# Shaping a minibinder against a SHOCT domain-containing protein

The target is a SHOCT domain-containing protein from Lactobacillales, and the sequence used here may represent just one domain of it. The binding site lies toward its C-terminal end, where two helical stretches and the loop between them present a mix of nonpolar, polar and charged side chains.

Target sequence: MDTPTKQKIIDLRNEGVGYKRIATQLDVSINSVKSFCRSKGLTGNRTNWDAKQALEAAEVTQIKKSEMDYQLSKMMVDYLVSSGVISKREHKAAINRLLKVYEPIIGKLEAEHGK

The starting design is a helical minibinder of 94 residues: SSFSGSLSKAQLALVFLALMLEIKGEPFISEKSRKKIEKKAKEAVKENYDGVDVDDIESVLKAIKKDPEAFKDYQAVKDLIKRMPNIFKIIFPD

In silico complex, binder last:
């Protein structure tokens, strides 16, 4: 198979198109499509592969958002103590409660990504 | 300092907490703590924006929306509170 045909197979598999439909659209044998996809790791349900890639990207984004949310919440609580709205004791307790909320989420997501 | 720049993220978070307390009437904190938050939020607005009526919620929101740096941080605080609707209970548990 020539390079343009190989690239079209890759593109169609990434869109979730099945082997039989690819073979028909490109006028090539289904066995050639299957063999090429096997050699390139394009086997299985492409929507699951694309969903897995999207999930991994979303998990990294969620870890970053959770860290940003913790830092924003901490800055707010820090400002409350510096402005006299809460005492130093109340500040320490609030930070501990924030850590209990965010530490499991950040640690859980990092462990799942850190494999 | 007065009017050389945008509210800090911490000042904006405090202003947004005060606005949420006023708009939604959150029942989780004492009247004393509510008044302290409102007082400090109004002070932050006066220090950073000229000609804003600090007792007028819409005037304060309008000033924030016209300040690109504050508006970006306002959206971040808004999104935080949406993801953590019980943030007042975390800061001020009964």
């Amino acid at each position: 198979m020539d390079t343009p045909t190989k690239q079209k197979i890759i593109d169609l598999r990434n869109e979730g198109v099945g082997y039989k439909r690819i073979a028909t659209q490109l006028d090539v044998s289904i066995n050639s499509v299957k063999s090429f996809c096997r050699s390139k790791g394009l086997t299985g349900n492409r929507t699951n592969w694309d969903a897995k890639q999207a999930l991994e990207a979303a998990e990294v984004t969620q870890i970053k958002k959770s860290e940003m949310d913790y830092q924003l919440s901490k800055m707010m609580v820090d400002y409350l103590v510096s402005s006299g709205v809460i005492s130093k004791r109340e500040h320490k307790a609030a930070i501990n409660r924030l850590l209990k909320v965010y530490e499991p989420i950040i640690g859980k997501l990092e462990a799942e990504h850190g494999k | 300092s007065s009017f050389s720049g945008s509210l800090s993220k911490a000042q904006l978070a405090l202003v947004f907490l005060a606005l949420m307390l006023e708009i939604k009437g959150e029942p989780f904190i004492s009247e004393k703590s509510r008044k302290k938050i409102e007082k400090k939020a109004k002070e932050a607005v006066k220090e950073n924006y000229d000609g804003v009526d600090v007792d007028d919620i819409e005037s304060v929101l309008k000033a924030i929306k016209k300040d690109p740096e504050a508006f970006k941080d306002y959206q971040a605080v808004k999104d935080l509170i949406k993801r953590m609707p019980n943030i007042f209970k975390i800061i001020f548990p009964d």

All structures and binding effects described here are computed, and none has been measured.

At the start, the binder's helix 2 meets target Ser83 and Val85, helix 4 lies against target Asp69 and Leu72, and helix 5 reaches a patch that includes target Ile86, Arg97 and Leu98. Each mutant is made from the running best, initially the starting design, and compared with it. Substitutions always refer to the binder.

## Met84Ser and Ile90Glu

Predicted binding for the Met84Ser and Ile90Glu mutant is far weaker than for the running best. The binder's loop residue Met84 normally rests on target Val101 and Tyr102, while Ile90 in helix 5 lies against target Arg97 and Leu98. With both made polar, the binder has no reliable placement. Lost hydrophobic contact is a likely cause, though the two effects cannot be separated.

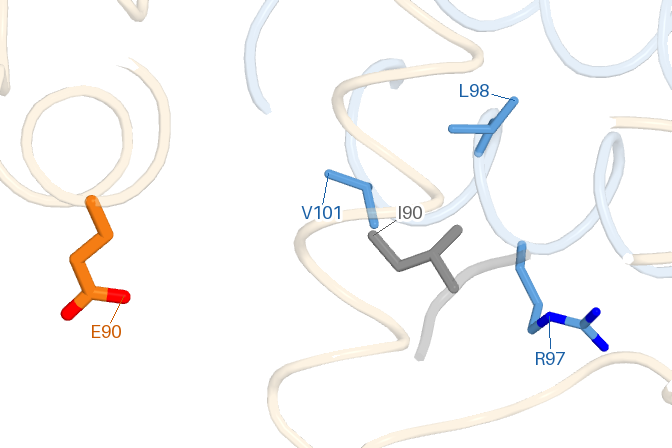
Ile90Glu, overlaid on the earlier pose, with the old side chain gray, the new one orange, and target Arg97, Leu98 and Val101 blue. The close-ups each come from a single predicted structure, whose polar contacts are dashed; the text goes by what most predictions agree on, which may be fewer bonds.

## Arg83Asn and Ile87Met

With Arg83Asn and Ile87Met, the binder is expected to bind much less strongly. Its Arg83, in helix 4, forms a salt bridge with target Asp69, and its Ile87, in helix 5, grazes target Ser73 and Met76. The mutant's docking is uncertain. Short, neutral asparagine cannot preserve the salt bridge, but the methionine may also contribute.

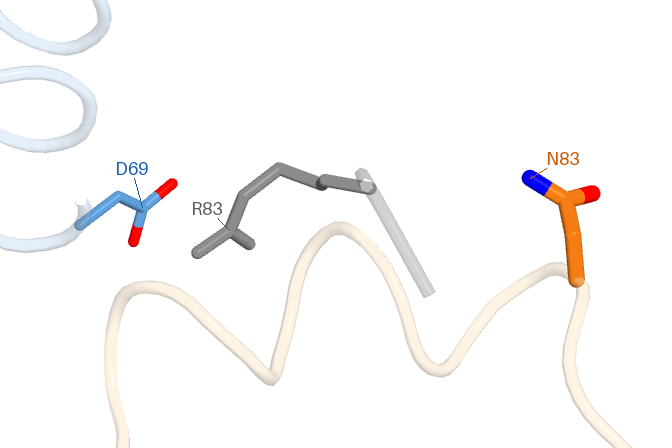
Arg83Asn, overlaid on the earlier pose, beside target Asp69.

## Ala10Gly

The computed effect of Ala10Gly is reduced target engagement. Ala10, in the binder's helix 1, only brushes target Tyr79, and the glycine version cannot be placed with confidence. So light a contact explains little. Glycine's flexibility may instead destabilize the helix.

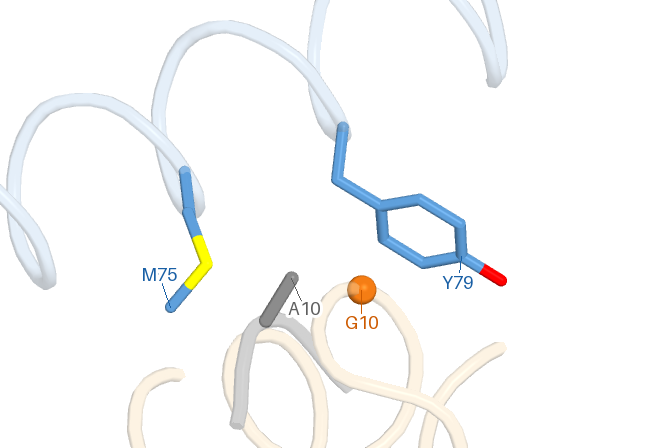
Ala10Gly near target Met75 and Tyr79.

## Ile87Ser

Modelled binding strength for the Ile87Ser mutant is lower than for the running best. The original isoleucine sits just within reach of target Ser73 and Met76, and no dependable complex emerges with serine. A small polar side chain may give helix 5 less internal support.

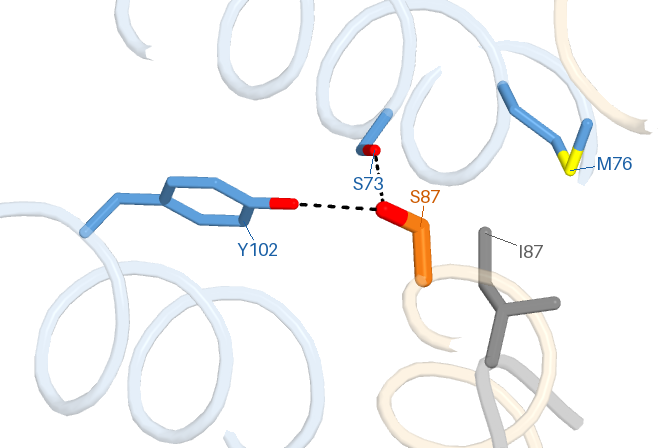
Ile87Ser near target Ser73, Met76 and Tyr102.

## Ala10Ile and Lys40Arg

Given Ala10Ile and Lys40Arg, the binder is predicted to bind about as strongly as before. Its Ile10 makes no lasting target contact. In helix 2, Lys40 hydrogen-bonds to the backbone of target Ser83, whereas Arg40 leans on target Val85.

Elsewhere, binder Phe16 gains target Tyr79 and binder Ile91 gains target Leu98, while binder Met84 and Ile90 lose packing. These changes may cancel out. The starting design remains the running best.

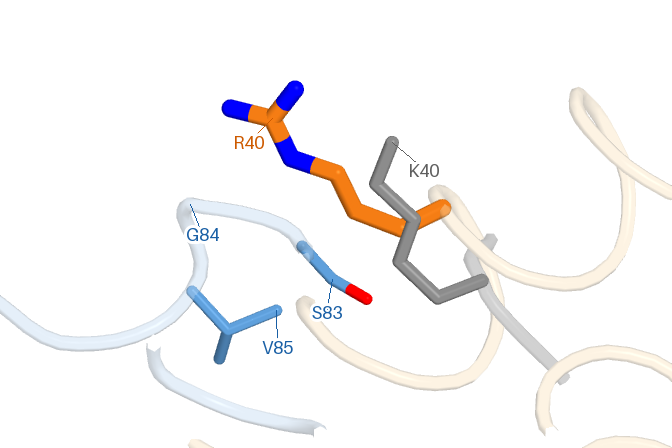
Lys40Arg beside target Ser83, Gly84 and Val85.

## Leu80Gln and Ile90Ala

Together, Leu80Gln and Ile90Ala sharply reduce predicted engagement. Binder Leu80, in helix 4, normally sits against target Asp69 and Leu72. Glutamine makes that position polar, while alanine removes most of the side chain that covers target Arg97 and Leu98. Either could explain why no clear binding arrangement remains.

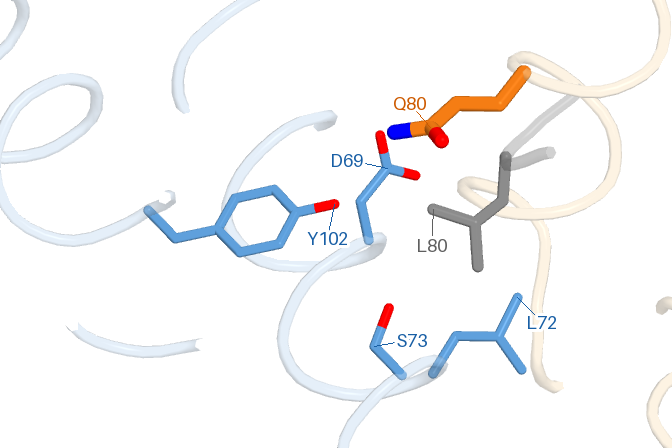
Leu80Gln, overlaid on the earlier pose, with target Asp69, Leu72, Ser73 and Tyr102.

## Leu12Met and Pro93Gly

Predicted binding strength for the Leu12Met and Pro93Gly mutant is higher than for the running best. In the binder's helix 1, Leu12 has no stable partner on the target, but Met12 reaches target Tyr79. Near the binder's C terminus, Pro93 rests on target Arg97, which Gly93 only skims.

Methionine is long and flexible, and its sulfur pairs well with aromatic rings. That may supply the gain, although a freer tail could also help. Both substitutions are carried forward.

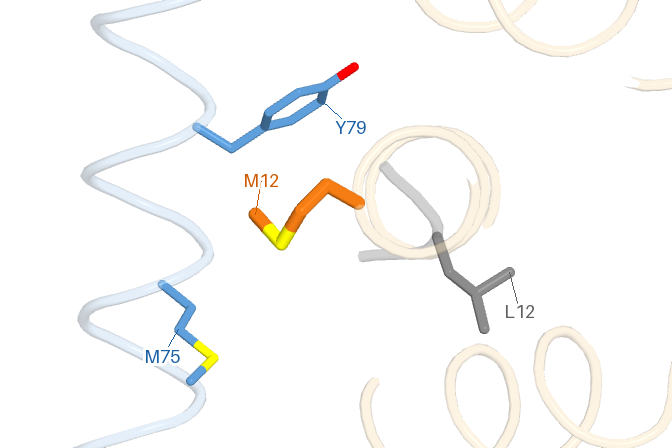
Leu12Met near target Met75 and Tyr79, with the old binder overlaid on the new pose.

## Ile91Leu

If the binder takes Ile91Leu, it is expected to bind less strongly. Its Ile91, in helix 5, touches target Val77 and makes a backbone hydrogen bond to target Arg97. Leucine keeps the former contact and adds target Leu80, but loses the bond.

Binder Lys89 bonds to that arginine instead, and binder Ile90 stops packing against it. Despite added contacts elsewhere, leucine's different branching seems to disturb the local fit, so isoleucine stays.

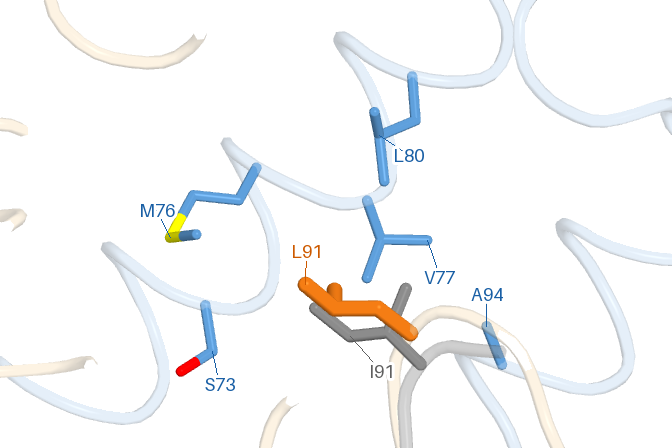
Ile91Leu among target Ser73, Met76, Val77, Leu80 and Ala94.

## Phe92Leu

The computed effect of Phe92Leu is improved target engagement. Both side chains contact target Ile86 from helix 5, but with leucine the binder shifts. Its Phe16 gains target Met76, its Lys36 hydrogen-bonds to the backbone of target Val85, and its Lys40 settles against the same valine. Binder Met84 loses target Tyr102.

The smaller side chain may let the rest of the interface seat better. Leu92 joins the running best.

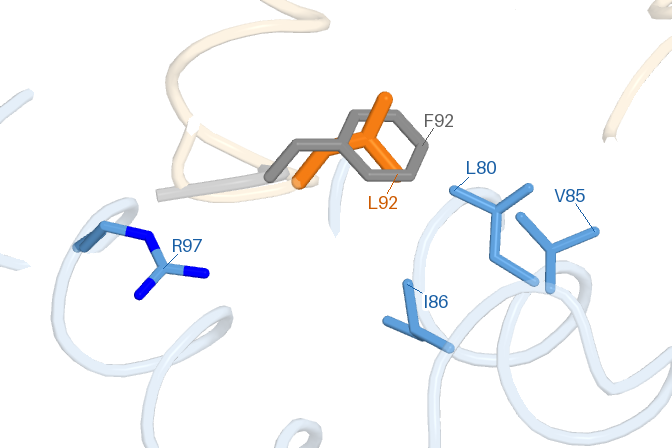
Phe92Leu with target Leu80, Val85, Ile86 and Arg97.

## Phe3Ser and Ile90Thr

Modelled binding for the Phe3Ser and Ile90Thr mutant falls far below the running best. Phe3, in the binder's N-terminal loop, covers target Met68, Gln71 and Met75, and binder Ile90 now spans target Arg97, Leu98 and Val101. The mutant finds no convincing position, plausibly because both patches lose nonpolar cover.

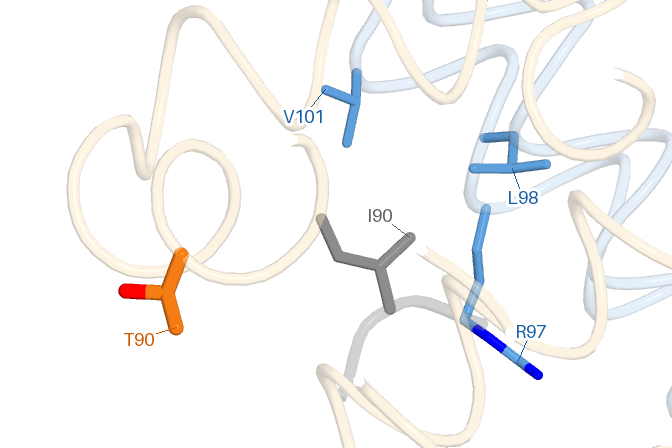
Ile90Thr, overlaid on the earlier pose, facing target Arg97, Leu98 and Val101.

## Ile90His and Ile91Leu

With Ile90His and Ile91Leu, the binder is predicted to bind far less strongly. Both isoleucines make backbone hydrogen bonds to target Arg97, and Ile91 also nestles against target Met76 and Val77. The mutant's contacts are unresolved. Ile91Leu alone causes a smaller setback in an earlier background, suggesting that the polar histidine ring adds a penalty.

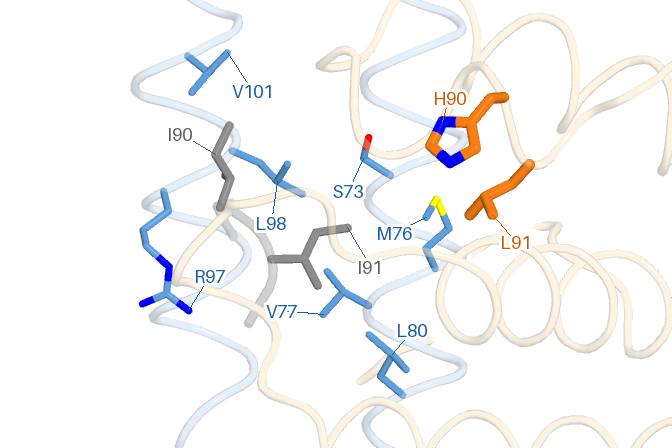
Ile90His and Ile91Leu, overlaid on the earlier pose, with target residues including Met76, Val77, Arg97 and Leu98.

## Leu80Thr and Gly93Asp

Leu80Thr with Gly93Asp greatly reduces computed engagement and leaves the binder's orientation in doubt. Threonine is shorter and less suited to a helix than the leucine that meets target Asp69 and Leu72. Aspartate could in principle attract target Arg97, which glycine hardly reaches, but no benefit shows in this pairing.

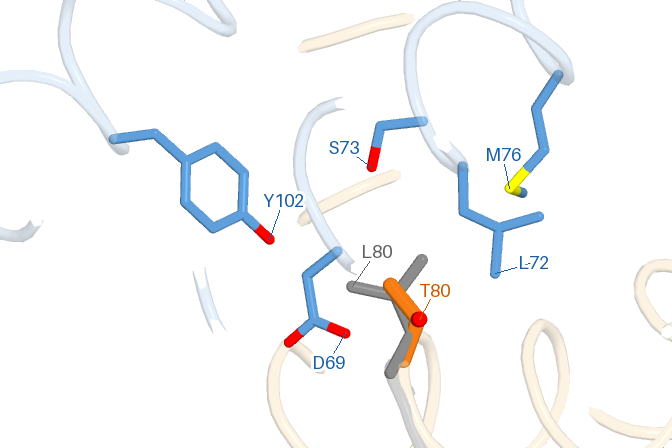
Leu80Thr, overlaid on the earlier pose, with target Asp69, Leu72, Ser73, Met76 and Tyr102.

## Lys36Phe and Ala41Leu

Predicted binding for the Lys36Phe and Ala41Leu mutant is much weaker than for the running best. In the binder's helix 2, Lys36 lies along target Val85 and bonds to its backbone, while Ala41 lightly touches target Tyr79. No trustworthy complex results. Phenylalanine's side chain cannot donate a hydrogen bond, and leucine may crowd the space alanine occupies.

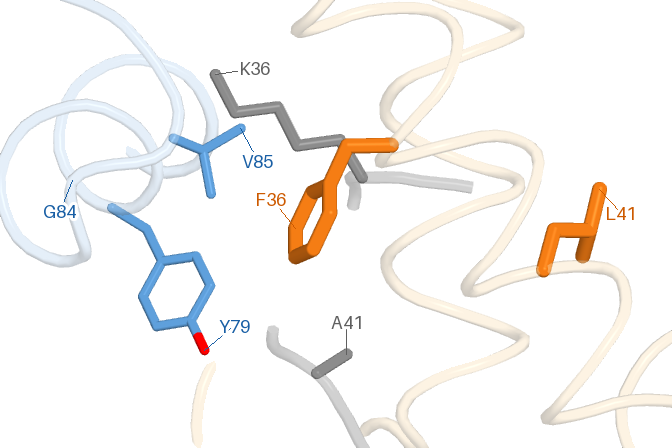
Lys36Phe and Ala41Leu near target Tyr79, Gly84 and Val85.

## Ala13Lys and Ile90Asn

Carrying Ala13Lys and Ile90Asn, the binder is expected to bind much more weakly, and it has no well-defined pose. Its Ala13, in helix 1, sits against target Tyr79, where a long, charged lysine may not fit. Asparagine also seems a poor replacement for isoleucine beside target Leu98 and Val101.

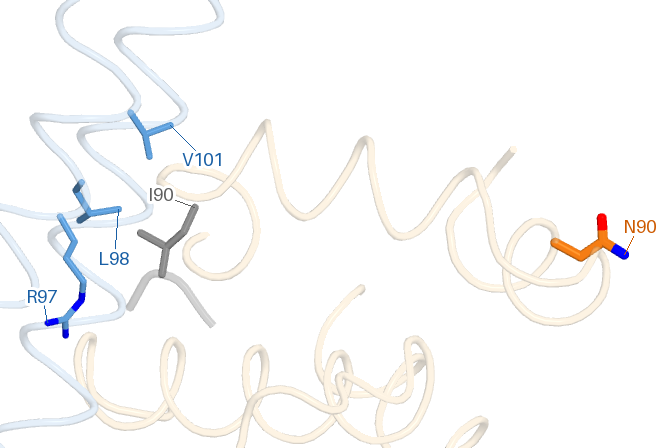
Ile90Asn, overlaid on the earlier pose, beside target Arg97, Leu98 and Val101.

## Ile37Val and Leu80Phe

The modelled effect of Ile37Val with Leu80Phe is a large loss of engagement. Binder Ile37, in helix 2, contacts target Leu80 and Val85, while the binder's own Leu80 contacts target Asp69 and Leu72. Both replacements are hydrophobic, yet the mutant cannot be reliably positioned. Shape probably matters here, since valine could leave a gap and phenylalanine could overfill its space.

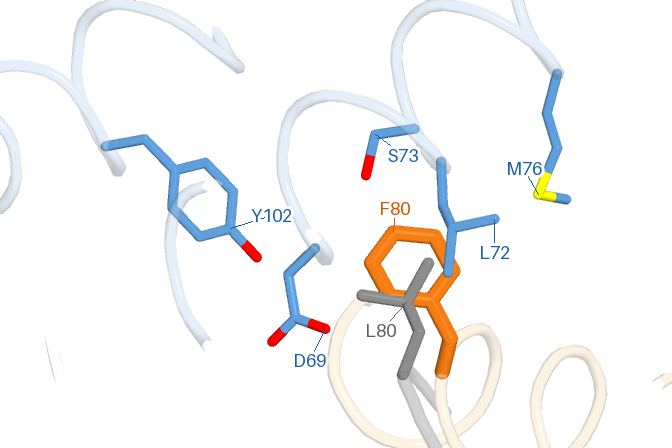
Leu80Phe with target Asp69, Leu72, Ser73, Met76 and Tyr102.

## Phe3Met and Ile90Met

Computed binding strength for the Phe3Met and Ile90Met mutant is far lower than for the running best. The binder gives up a flat ring against target Met68, Gln71 and Met75, and a branched side chain against target Arg97, Leu98 and Val101. Where the methionines would sit is unclear. Hydrophobicity alone appears insufficient at one or both positions.

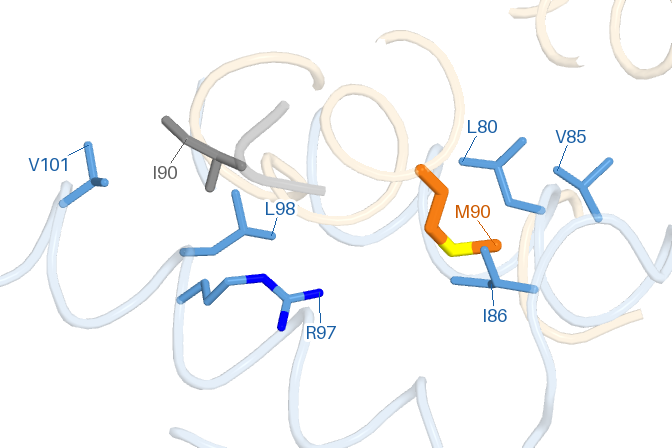
Ile90Met, overlaid on the earlier pose, with target residues including Ile86, Arg97, Leu98 and Val101.

## Leu7Phe and Leu92Phe

With Leu7Phe and Leu92Phe, the binder is predicted to bind less strongly. Its loop residue Leu7 rests on target Met75, whereas Phe7 merely grazes target Ser82. Binder Phe92 keeps target Ile86 and adds target Leu80, and binder Met84 regains target Tyr102.

However, binder Met12 loses target Met75, and binder Phe88 and Ile91 lose target Met76. The result agrees with the earlier preference for Leu92, though Phe7 may share the cost.

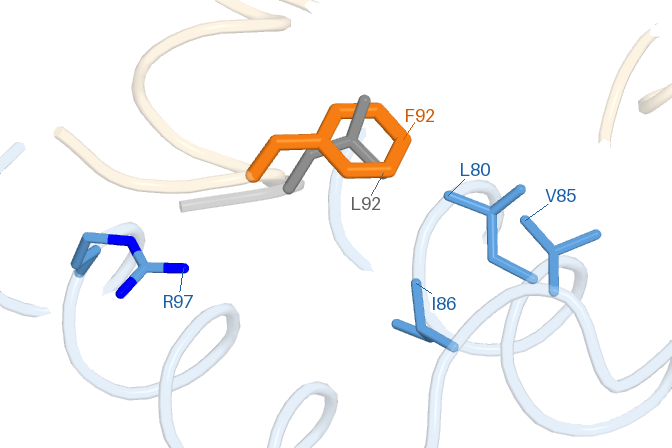
Leu92Phe with target Leu80, Val85, Ile86 and Arg97.

## Ser2Leu and Met12Ile

Ser2Leu with Met12Ile steeply lowers predicted engagement. The binder's loop residue Ser2 has no persistent target contact, but its Met12 now lies across target Met75, Met76 and Tyr79. The mutant yields no credible docking. Shorter, branched isoleucine may lack methionine's reach, although an effect from Leu2 cannot be excluded.

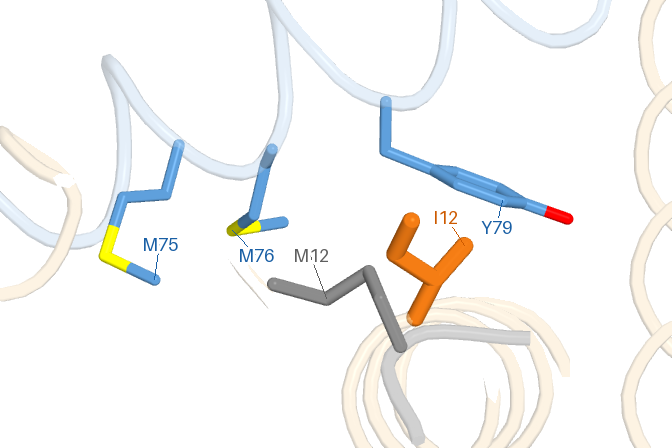
Met12Ile, overlaid on the earlier pose, near target Met75, Met76 and Tyr79.

## Ser2Pro and Lys40Arg

Predicted binding strength for the Ser2Pro and Lys40Arg mutant is higher than for the running best. Unlike serine, the binder's Pro2 settles onto target Met68. Its Arg40 keeps lysine's contact with target Val85 and adds a hydrogen bond to the backbone of target Ser83. Binder Ile91 also gains target Leu98.

Proline offers a rigid, nonpolar ring, and arginine is a good donor to backbone carbonyls. Lys40Arg gives no net gain when paired earlier with Ala10Ile, so the benefit may come from proline, the changed background or both. The two substitutions are kept.

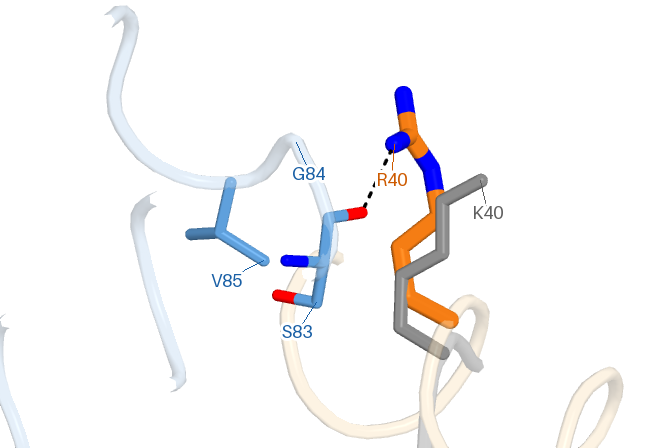
Lys40Arg alongside target Ser83, Gly84 and Val85.

## Ser2Pro, Leu12Met, Lys40Arg, Phe92Leu and Pro93Gly together

The best design overall carries these five substitutions. It is predicted to bind far better than the start, and its interface is modelled with confidence.

Final sequence: SPFSGSLSKAQMALVFLALMLEIKGEPFISEKSRKKIEKRAKEAVKENYDGVDVDDIESVLKAIKKDPEAFKDYQAVKDLIKRMPNIFKIILGD

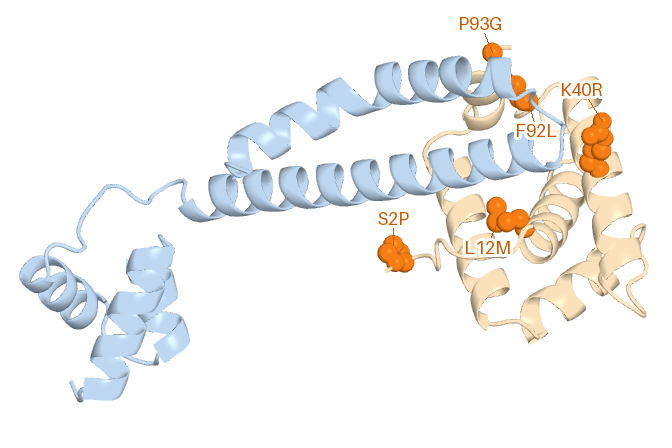
The whole final complex, with the target pale blue, the binder pale orange and the side chains that differ from the start as orange spheres.

## What this target wants from a binder

The predictions favor closely fitted nonpolar side chains along the target helix that carries Met68, Leu72, Met75, Met76 and Tyr79. The binder covers it with rings at Pro2, Phe3, Phe16 and Phe88, a flexible Met12, a small Ala13, and aliphatic Val77 and Leu80. Its positively charged Arg83 pairs with target Asp69.

Around target Arg97 and Leu98, the models favor isoleucine at binder positions 90 and 91, combining packing with backbone hydrogen bonds, while binder Met84 covers target Val101 and Tyr102. Every mutant that replaces Ile90 fares far worse, although each carries a second substitution. Near the target's loop, binder position 92 does better with leucine than phenylalanine, binder Ile37 supplies packing, and binder Lys36 and Arg40 offer long hydrogen-bond donors to the backbone of target Val85 and Ser83.

The predictions argue against glycine at binder position 10, serine at 87 and leucine at 91, each tested alone. Less directly, the paired substitutions warn against putting polar groups on the hydrophobic patches, removing the salt bridge or the donors to the target backbone, and assuming that one hydrophobic shape can stand in for another.